The residue I'd look at first on this target is an arginine on a helix with a glutamate right beside it. Opposite charges sit next to each other there, so a binder side chain that suits one may be repelled by the other. The target is a Rha family transcriptional regulator from Bacteria, and the binder is a 75-residue miniprotein. Both the structures and the outcomes here are computed, not measured: each change in binding is read from how favorably a structure prediction model rates that variant's interface.

Target: IVEQNETHYVDSREVAEMIGKRHDNLVRDIKGYIKVLEDSSKLSSHNFFEESTYVNSQNTVQPCYLLTKKGCDIVANKMTGSKGILFTATYVDAFHKMDEYIKQQAQLNVPQTPMQE
Starting binder: MSLRRRRFREFLEELNRPSRANWRYAVIPVEFEDGRVFLIFIARGPNGKIVAFLFPGLSEEEAREFLEEFERLHQ

Folding the sequences together gives this model.
């Protein structure tokens, strides 16, 4: 039996919208970040970015990335000004809320001892 | 059509694709005291991936409209 940990992501299309960048430009930037991470030998790019695809409005398969919280940290660190602040606040809160929601769902499936009032 | 409305429409279209049939979806609405709403849609895939779609800064009316569309189109 293989156990897998759940990994939380934000899609690069959502990231591009939040930072005001064309998605194809963000995809190119992320490829550059991955190269830097892999060249360092100290960090695995898979902890930050995962390759994925989507189908666009013209029904064509297009590349995208799924970003972990660490991946979003890298993108945010390349930004200045209010857009960077707003992006950071948004994804930090989203990852926190996702984690809380998933933990709440797991707790509902685990027997609990009633507490005395 | 606004950019956030277009993004939401694209999100709904993606949910209805056959490739997404085994995904499960939920929404976490976060309400602020000033009346703004942040909708976090969570897509949980069969391979253990959890992907968020984020709609911050909505008015109460926009949030209600998005939630109603989500329920109606995601049956």
């Amino acid at each position: 039996i293989v156990e897998q940990n759940e990994t939380h992501y934000v899609d690069s299309r959502e990231v591009a919208e939040m930072i005001g960048k064309r998605h194809d430009n963000l995809v190119r930037d992320i490829k550059g970040y991955i190269k830097v991470l892999e060249d360092s030998s100290k960090l695995s790019s898979h902890n930050f970015f995962e390759e994925s695809t989507y189908v666009n409005s013209q029904n064509t398969v297009q590349p995208c990335y799924l970003l972990t919280k660490k991946g979003c940290d890298i993108v945010a660190n390349k930004m200045t000004g209010s857009k960077g602040i707003l992006f950071t606040a948004t994804y930090v809160d989203a990852f926190h809320k996702m984690d809380e929601y998933i933990k709440q769902q797991a707790q509902l499936n685990v027997p609990q001892t009633p507490m005395q009032e | 059509m606004s950019l956030r409305r277009r993004r939401f429409r694209e999100f709904l279209e993606e949910l209805n694709r056959p490739s997404r049939a085994n995904w499960r979806y939920a929404v976490i609405p976060v309400e602020f005291e000033d009346g703004r709403v942040f909708l976090i849609f969570i897509a949980r895939g069969p391979n253990g991936k959890i992907v968020a779609f984020l709609f911050p800064g909505l008015s109460e009316e926009e949030a209600r409209e998005f939630l109603e569309e989500f329920e109606r189109l995601h049956q």

The arginine and glutamate are target R13 and E14. Around them lie the target strand residues H8 to D11, and a second helix offers T90, A94, K97, M98, Y101 and I102. In the starting design, binder helix 1 faces the charged pair, with R7 salt-bridged to target E14 and binder E14 to target R13. Three binder strands cover the rest, and strand 3 pairs backbone to backbone with target T7 and Y9. Each step below is compared with the reference, meaning the best design so far.

The first step combines R44→F on strand 2 with P56→L on strand 3. The pair ranks lower than the reference, which stays as it was. R44 only grazes target I102, and P56 has no steady target contact. The model finds no pose for the variant that it trusts, so the old contacts don't explain the drop, and the two substitutions can't be separated.

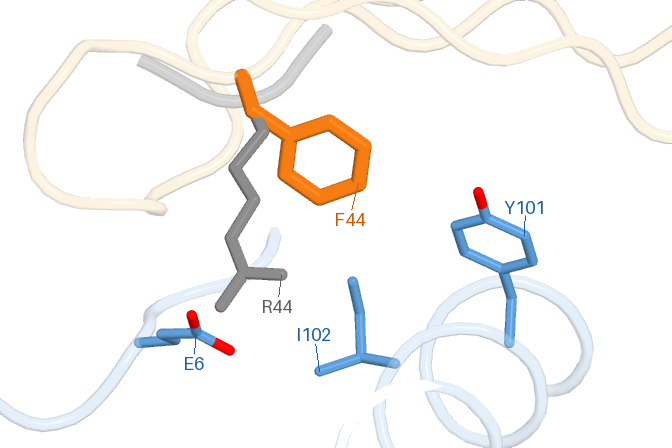
R44→F, laid onto the earlier design's pose, with target residues E6, Y101 and I102 drawn; the old side chain is gray, the new one orange and the target's residues blue. In every panel, a dashed line is a polar contact in that particular model; some don't hold up in repeat predictions, and the text doesn't count them.

Next come I42→M on strand 2 and L54→K on strand 3. Together they make a poorer predicted binder, and neither is kept. I42 packs against target M98 and Y101, while L54 sits among target V10, M18 and A94. No reliable pose is available for the variant. A likely reason is that lysine puts a charge where L54 had nonpolar neighbors, though I42→M may contribute.

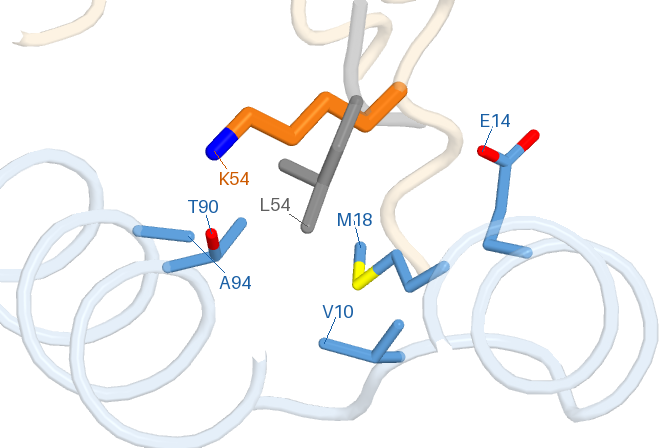
L54→K, with target residues V10, E14, M18, T90 and A94 drawn.

The third step pairs I50→E with P56→K, both on strand 3. Predicted binding is reduced, so the reference holds. I50 pairs through its backbone with target T7 and Y9, and its side chain packs on H8 and I102; P56 has no steady contact. The new pose is uncertain, but glutamate probably gives up the greasy contact with I102. The effect of P56→K can't be told apart.

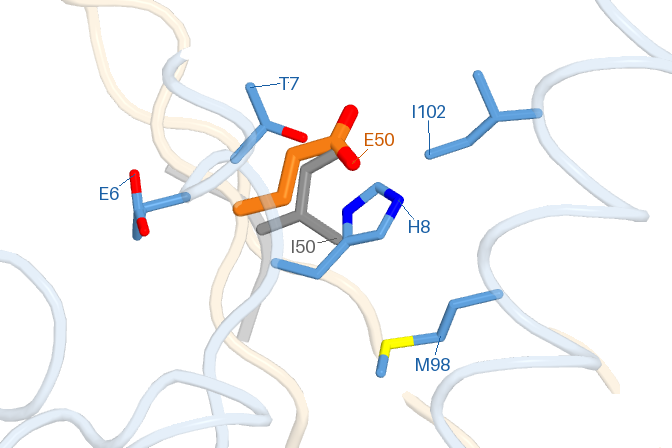
I50→E, with target residues E6, T7, H8, M98 and I102 drawn.

E14→I on helix 1 is tried alone. It is expected to reduce affinity, and the reference doesn't change. Binder E14 forms a salt bridge with target R13, which an uncharged isoleucine cannot make. That loss is the natural explanation, and with a single substitution there is nothing else to blame, even though the variant's own pose isn't modelled with confidence.

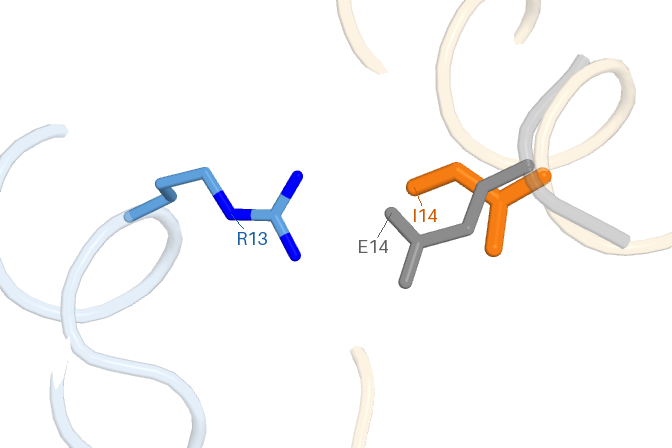
E14→I, with target residue R13 drawn.

Two substitutions on helix 1 follow, L3→H and F11→R. This pair ranks higher and becomes the new reference. L3 merely brushed target E17, whereas H3 hydrogen-bonds to it. F11 had no steady contact; R11 forms a salt bridge with target E14 and also lies against R13, a neighbor of like charge. The gain plausibly comes from new polar contacts with acidic residues, but the shares of H3 and R11 are unknown. Binder F53 also picks up target D11.

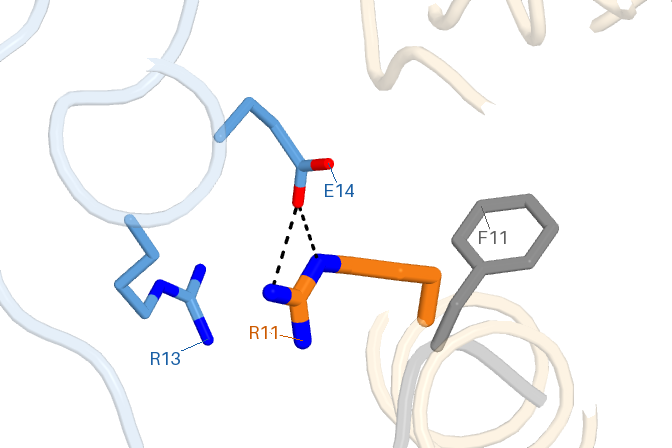
F11→R, with target residues R13 and E14 drawn.

Now four at once: E10→K, R11→K and E14→Y on helix 1, plus R17→M in the loop after it. The set ranks far lower than the reference, and none of it is carried forward. E10 had no steady contact, R11 held target E14, binder E14 held target R13, and R17 packed on V55. With no dependable pose, the new contacts are unknown. Losing the negative charge opposite R13 may matter, as tyrosine can't replace that salt bridge, but no single substitution can be held responsible.

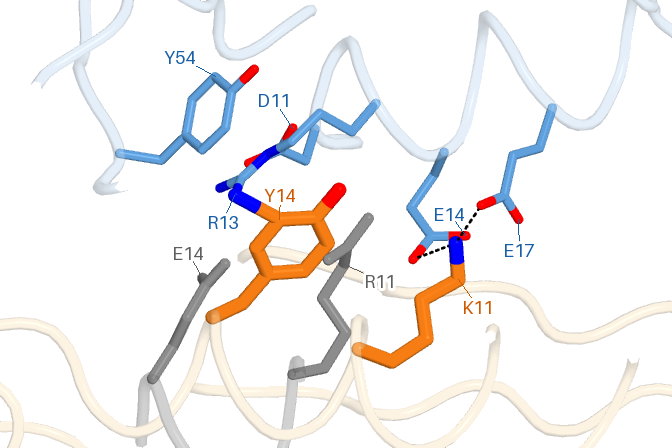
R11→K and E14→Y, with target residues D11, R13, E14, E17 and Y54 drawn.

The next set is N47→P in a loop, K49→I and F53→V on strand 3, and F70→L on helix 2. Predicted binding is greatly reduced, and the reference stands. K49 packs on target Y9 and salt-bridges E50, F53 packs on D11 and E14, and N47 and F70 make only marginal contacts, with N5 and P114. The variant has no trustworthy pose. Isoleucine can't keep the salt bridge to E50, and valine is smaller than phenylalanine, so either could contribute.

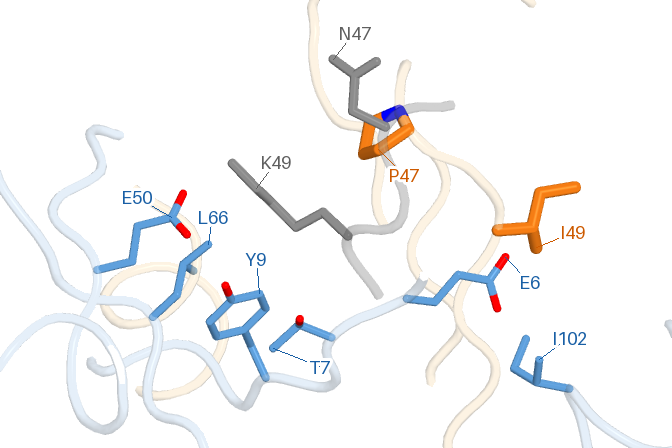
N47→P and K49→I, laid onto the earlier design's pose, with target residues E6, T7, Y9, E50, L66 and I102 drawn.

Another group of four follows: E13→R on helix 1, I28→L on strand 1, R44→I on strand 2 and F53→Y on strand 3. The combination is a better predicted binder and is the new reference. Position 13 touches nothing steadily before or after. L28 keeps target Y101 and adds K97. I44 trades a salt bridge with E6 and packing on I102 for packing on Y101, and Y53 keeps D11 and E14. Some contacts with T7 and E6 are lost elsewhere, while L54 gains E14. The added packing may help, but nothing here isolates one substitution.

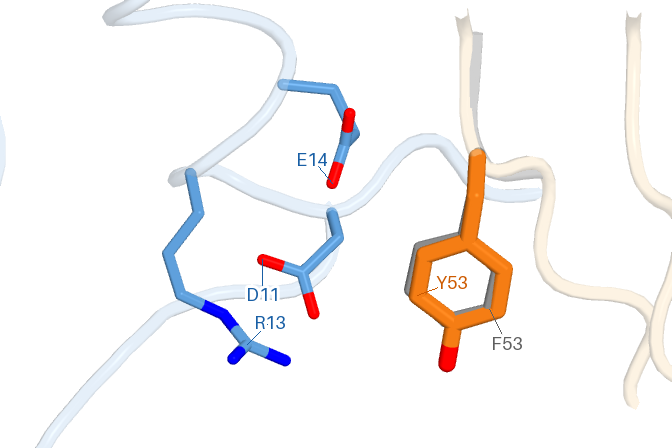
F53→Y, with target residues D11, R13 and E14 drawn.

I42→L on strand 2 is joined with L58→A on strand 3. The two together rank lower, so position 42 stays isoleucine and 58 stays leucine. The contacts don't tell us why: I42 and L42 both pack on target M98 and Y101, and position 58 has no steady target contact either way.

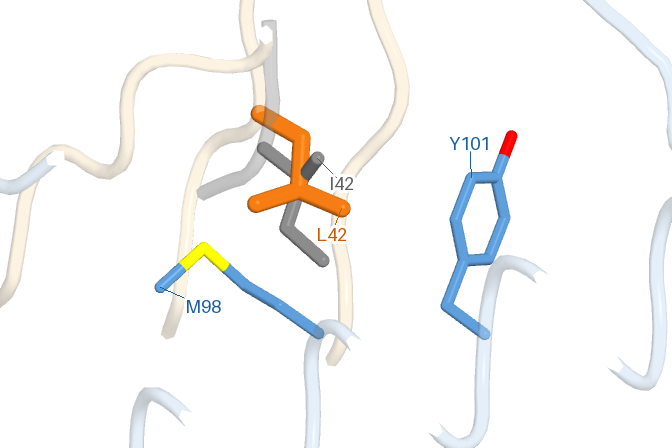
I42→L, with target residues M98 and Y101 drawn.

Four conservative-looking substitutions come next: V30→I on strand 1, with K49→R, A52→I and L54→M on strand 3. They are expected to reduce affinity sharply, and all four are dropped. I30 still packs on target K97, and R49 still packs on Y9 and bridges E50. I52 keeps its backbone pairing with Y9 and even gains V10 and F95. M54, however, loses both the packing on E14 and the backbone hydrogen bond to it. That loss may contribute, but it looks small beside so large a drop, so the contacts leave much unexplained.

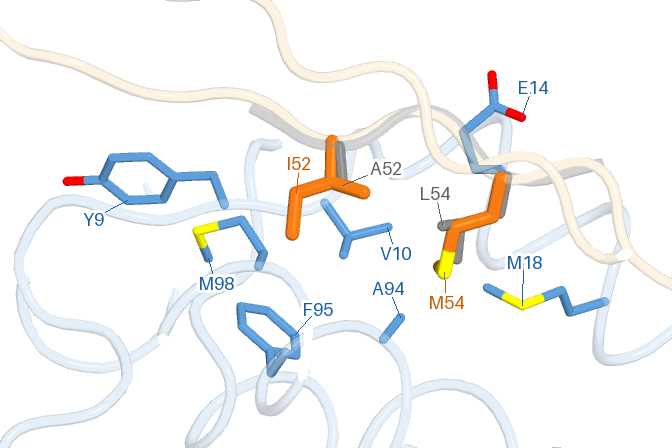
A52→I and L54→M, with target residues Y9, V10, E14, M18, A94, F95 and M98 drawn.

F41→L on strand 2 goes together with I50→V on strand 3. Predicted binding is improved, and the pair moves into the reference. Position 41 has no steady target contact before or after. V50 keeps everything I50 had: backbone pairing with target T7 and Y9, and packing on H8, M98 and I102. The one gain is F38 packing on A94, which hardly accounts for the result by itself.

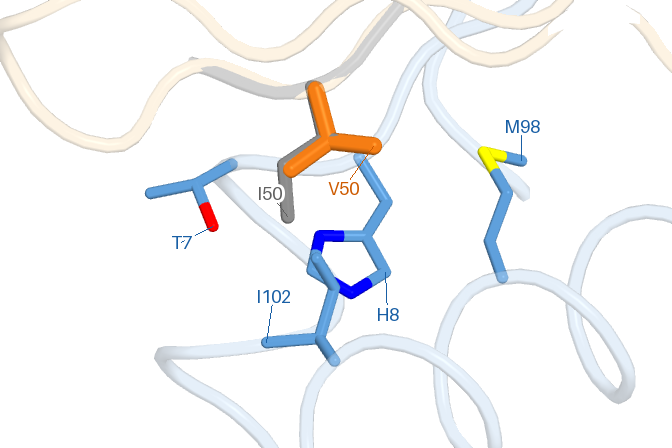
I50→V, with target residues T7, H8, M98 and I102 drawn.

R11→E on helix 1 is combined with I40→P on strand 2. The variant ranks far lower, and the reference is unchanged. E11 swaps partners, giving up target E14 for a salt bridge with R13, while P40 loses its packing on A94 and K97. R7 gains a salt bridge with E17, yet V30, F38 and L54 each lose a contact. Proline lacks the backbone hydrogen that strands use for pairing, so it is a plausible culprit, though R11→E can't be cleared.

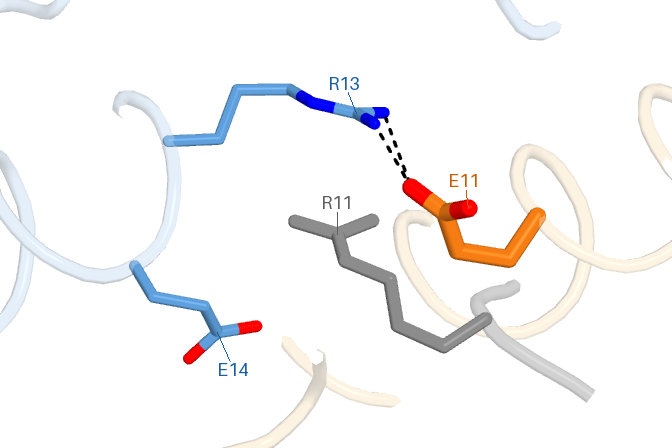
R11→E, with target residues R13 and E14 drawn.

A26→D on strand 1 is a lone substitution. It ranks higher and is carried forward as the new reference. A26 packed on target Y101; D26 still does, and hydrogen-bonds to it as well. An added polar contact with the tyrosine is the likely benefit, and it seems to outweigh the loss of L54's backbone hydrogen bond to target E14.

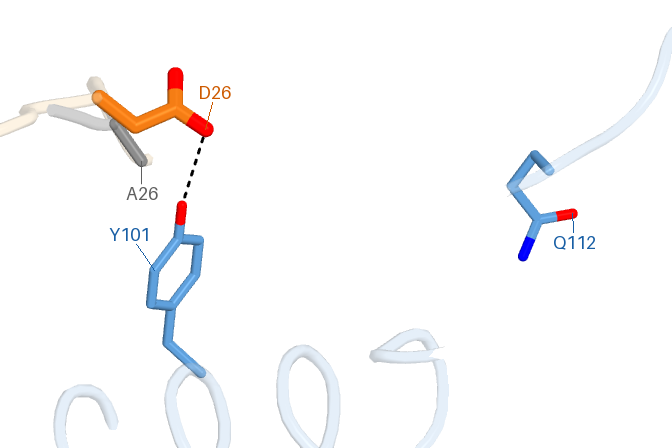
A26→D, with target residues Y101 and Q112 drawn.

I40→F on strand 2 is paired with F70→Y on helix 2. Predicted affinity falls, and both are left out. F40 keeps target K97 and adds A94, and binder F32 newly reaches T90, D93 and A94. Against that, F38 loses A94, I44 loses Y101 and L54 loses V10. The larger ring at position 40 may disturb its neighbors, while position 70 makes no steady contact in either form.

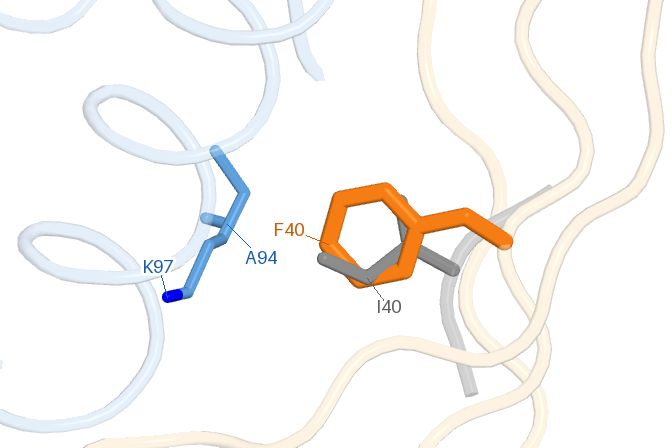
I40→F, with target residues A94 and K97 drawn.

V37→Y and F38→T sit side by side on strand 2. Predicted binding is essentially unchanged, and the reference keeps V37 and F38. Position 37 has no steady target contact either way. F38 packs on target T90, D93 and A94, and the smaller T38 loses all three. New contacts appear elsewhere, with A52 pairing with D11 through its backbone and P56 packing on M18, and these may compensate.

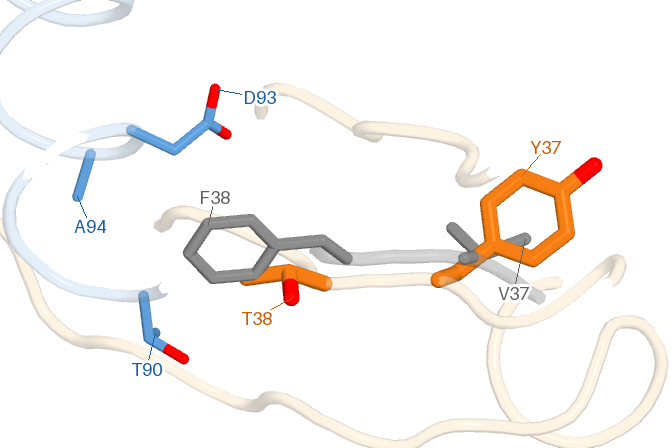
V37→Y and F38→T, with target residues T90, D93 and A94 drawn.

Position 38 is changed again, with F38→K alongside R17→Q in the loop. The pair is a much poorer predicted binder, and neither is adopted. K38 loses target T90, D93 and A94, and Q17 loses V55. H3 also drops its hydrogen bond to E17, and R11 its packing on R13, while L28 and V30 shift their packing on the second helix. Since T38 lost the same three contacts at no clear cost, their absence alone is a weak explanation; lysine's charge or R17→Q may matter more.

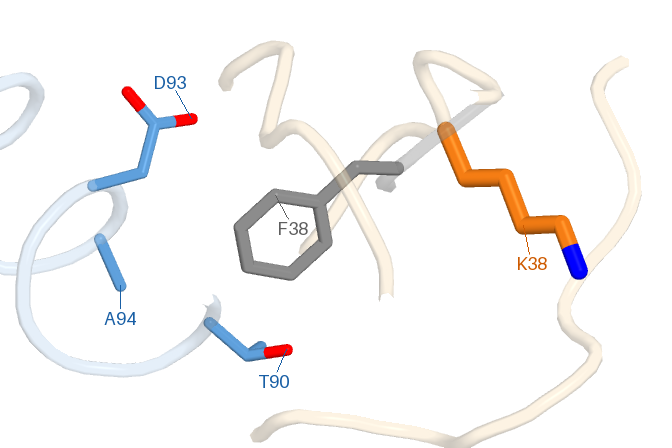
F38→K, with target residues T90, D93 and A94 drawn.

E14→Y on helix 1 is tested with Y53→M on strand 3. The result ranks far lower, so the reference remains. Here the binder adopts a different pose. Y14 hydrogen-bonds to target E50 and packs on L66 in place of the salt bridge with R13, and M53 packs on Y9 and L66 rather than D11 and E14. Losing the charge that matched R13 may help explain the shift, but the two substitutions can't be separated.

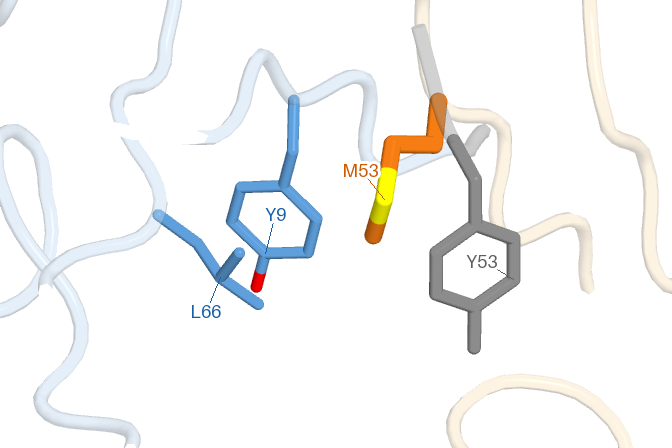
Y53→M, the old binder laid onto the new pose, with target residues Y9 and L66 drawn.

Last come G48→R and L54→R, both on strand 3. Predicted binding drops heavily, and the reference stands. R48 packs on target N5 and E6 and keeps a backbone link to T7. R54 gives up V10, M18 and A94 and packs on T90 instead, while F38 and R11 lose contacts of their own. A charged side chain in place of leucine suits those nonpolar neighbors poorly, which is a likely part of the cause, with G48→R still in doubt.

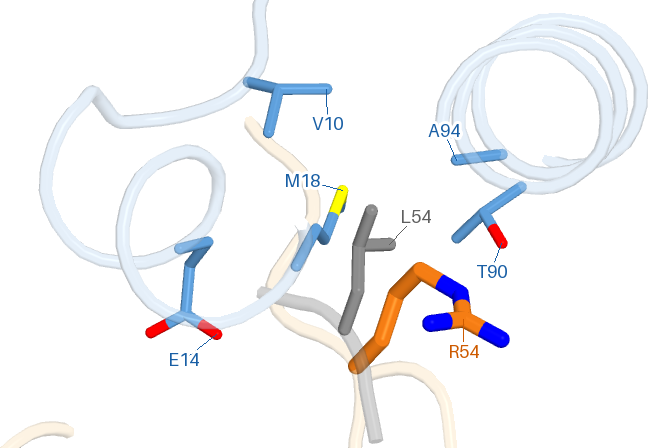
L54→R, with target residues V10, E14, M18, T90 and A94 drawn.

The best design overall is therefore the one that took in A26→D, and it ranks far higher than the starting binder.

Final binder: MSHRRRRFRERLRELNRPSRANWRYDVLPVEFEDGRVFLILIAIGPNGKVVAYLFPGLSEEEAREFLEEFERLHQ

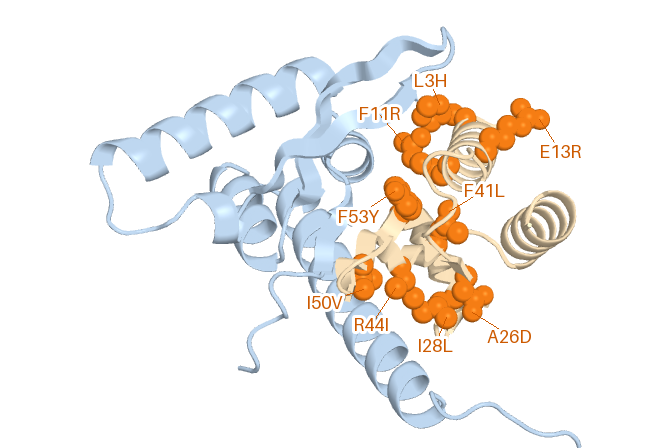
The whole final complex, target pale blue and binder pale orange, with the side chains that differ from the start as orange spheres.

So what does this target want from a binder? On helix 1, the predictions favor charges matched to their partners: glutamate at 14 facing target R13, and arginine at 11 facing target E14, with H3 reaching E17. The case for E14 is the firmest, because isoleucine there was tested alone. Lysine or glutamate at 11 appeared only in poor combinations.

On strand 1, aspartate at 26 suits target Y101, and that substitution was also isolated. On strand 3, position 54 calls for leucine among V10, M18 and A94; lysine, arginine and methionine all came with losses, though always with partners. Position 50 favors a branched nonpolar side chain, valine or isoleucine, over glutamate. Keep K49 opposite E50 and an aromatic residue at 53 near D11 and E14, with the caution that the alternatives were never tried alone.

On strand 2, isoleucine at 40 and 42 is the safer choice, since every replacement tried there ranked lower in company. Position 38 is more forgiving, as threonine was tolerated beside V37→Y, but lysine there came with a large drop. Above all, avoid placing charge among the nonpolar contacts or removing it from the helix that faces R13 and E14. Even contact-preserving swaps deserve suspicion, because several ranked lower for reasons the contacts don't show. All of this is what the predictions favor; whether any of these designs really binds is unknown.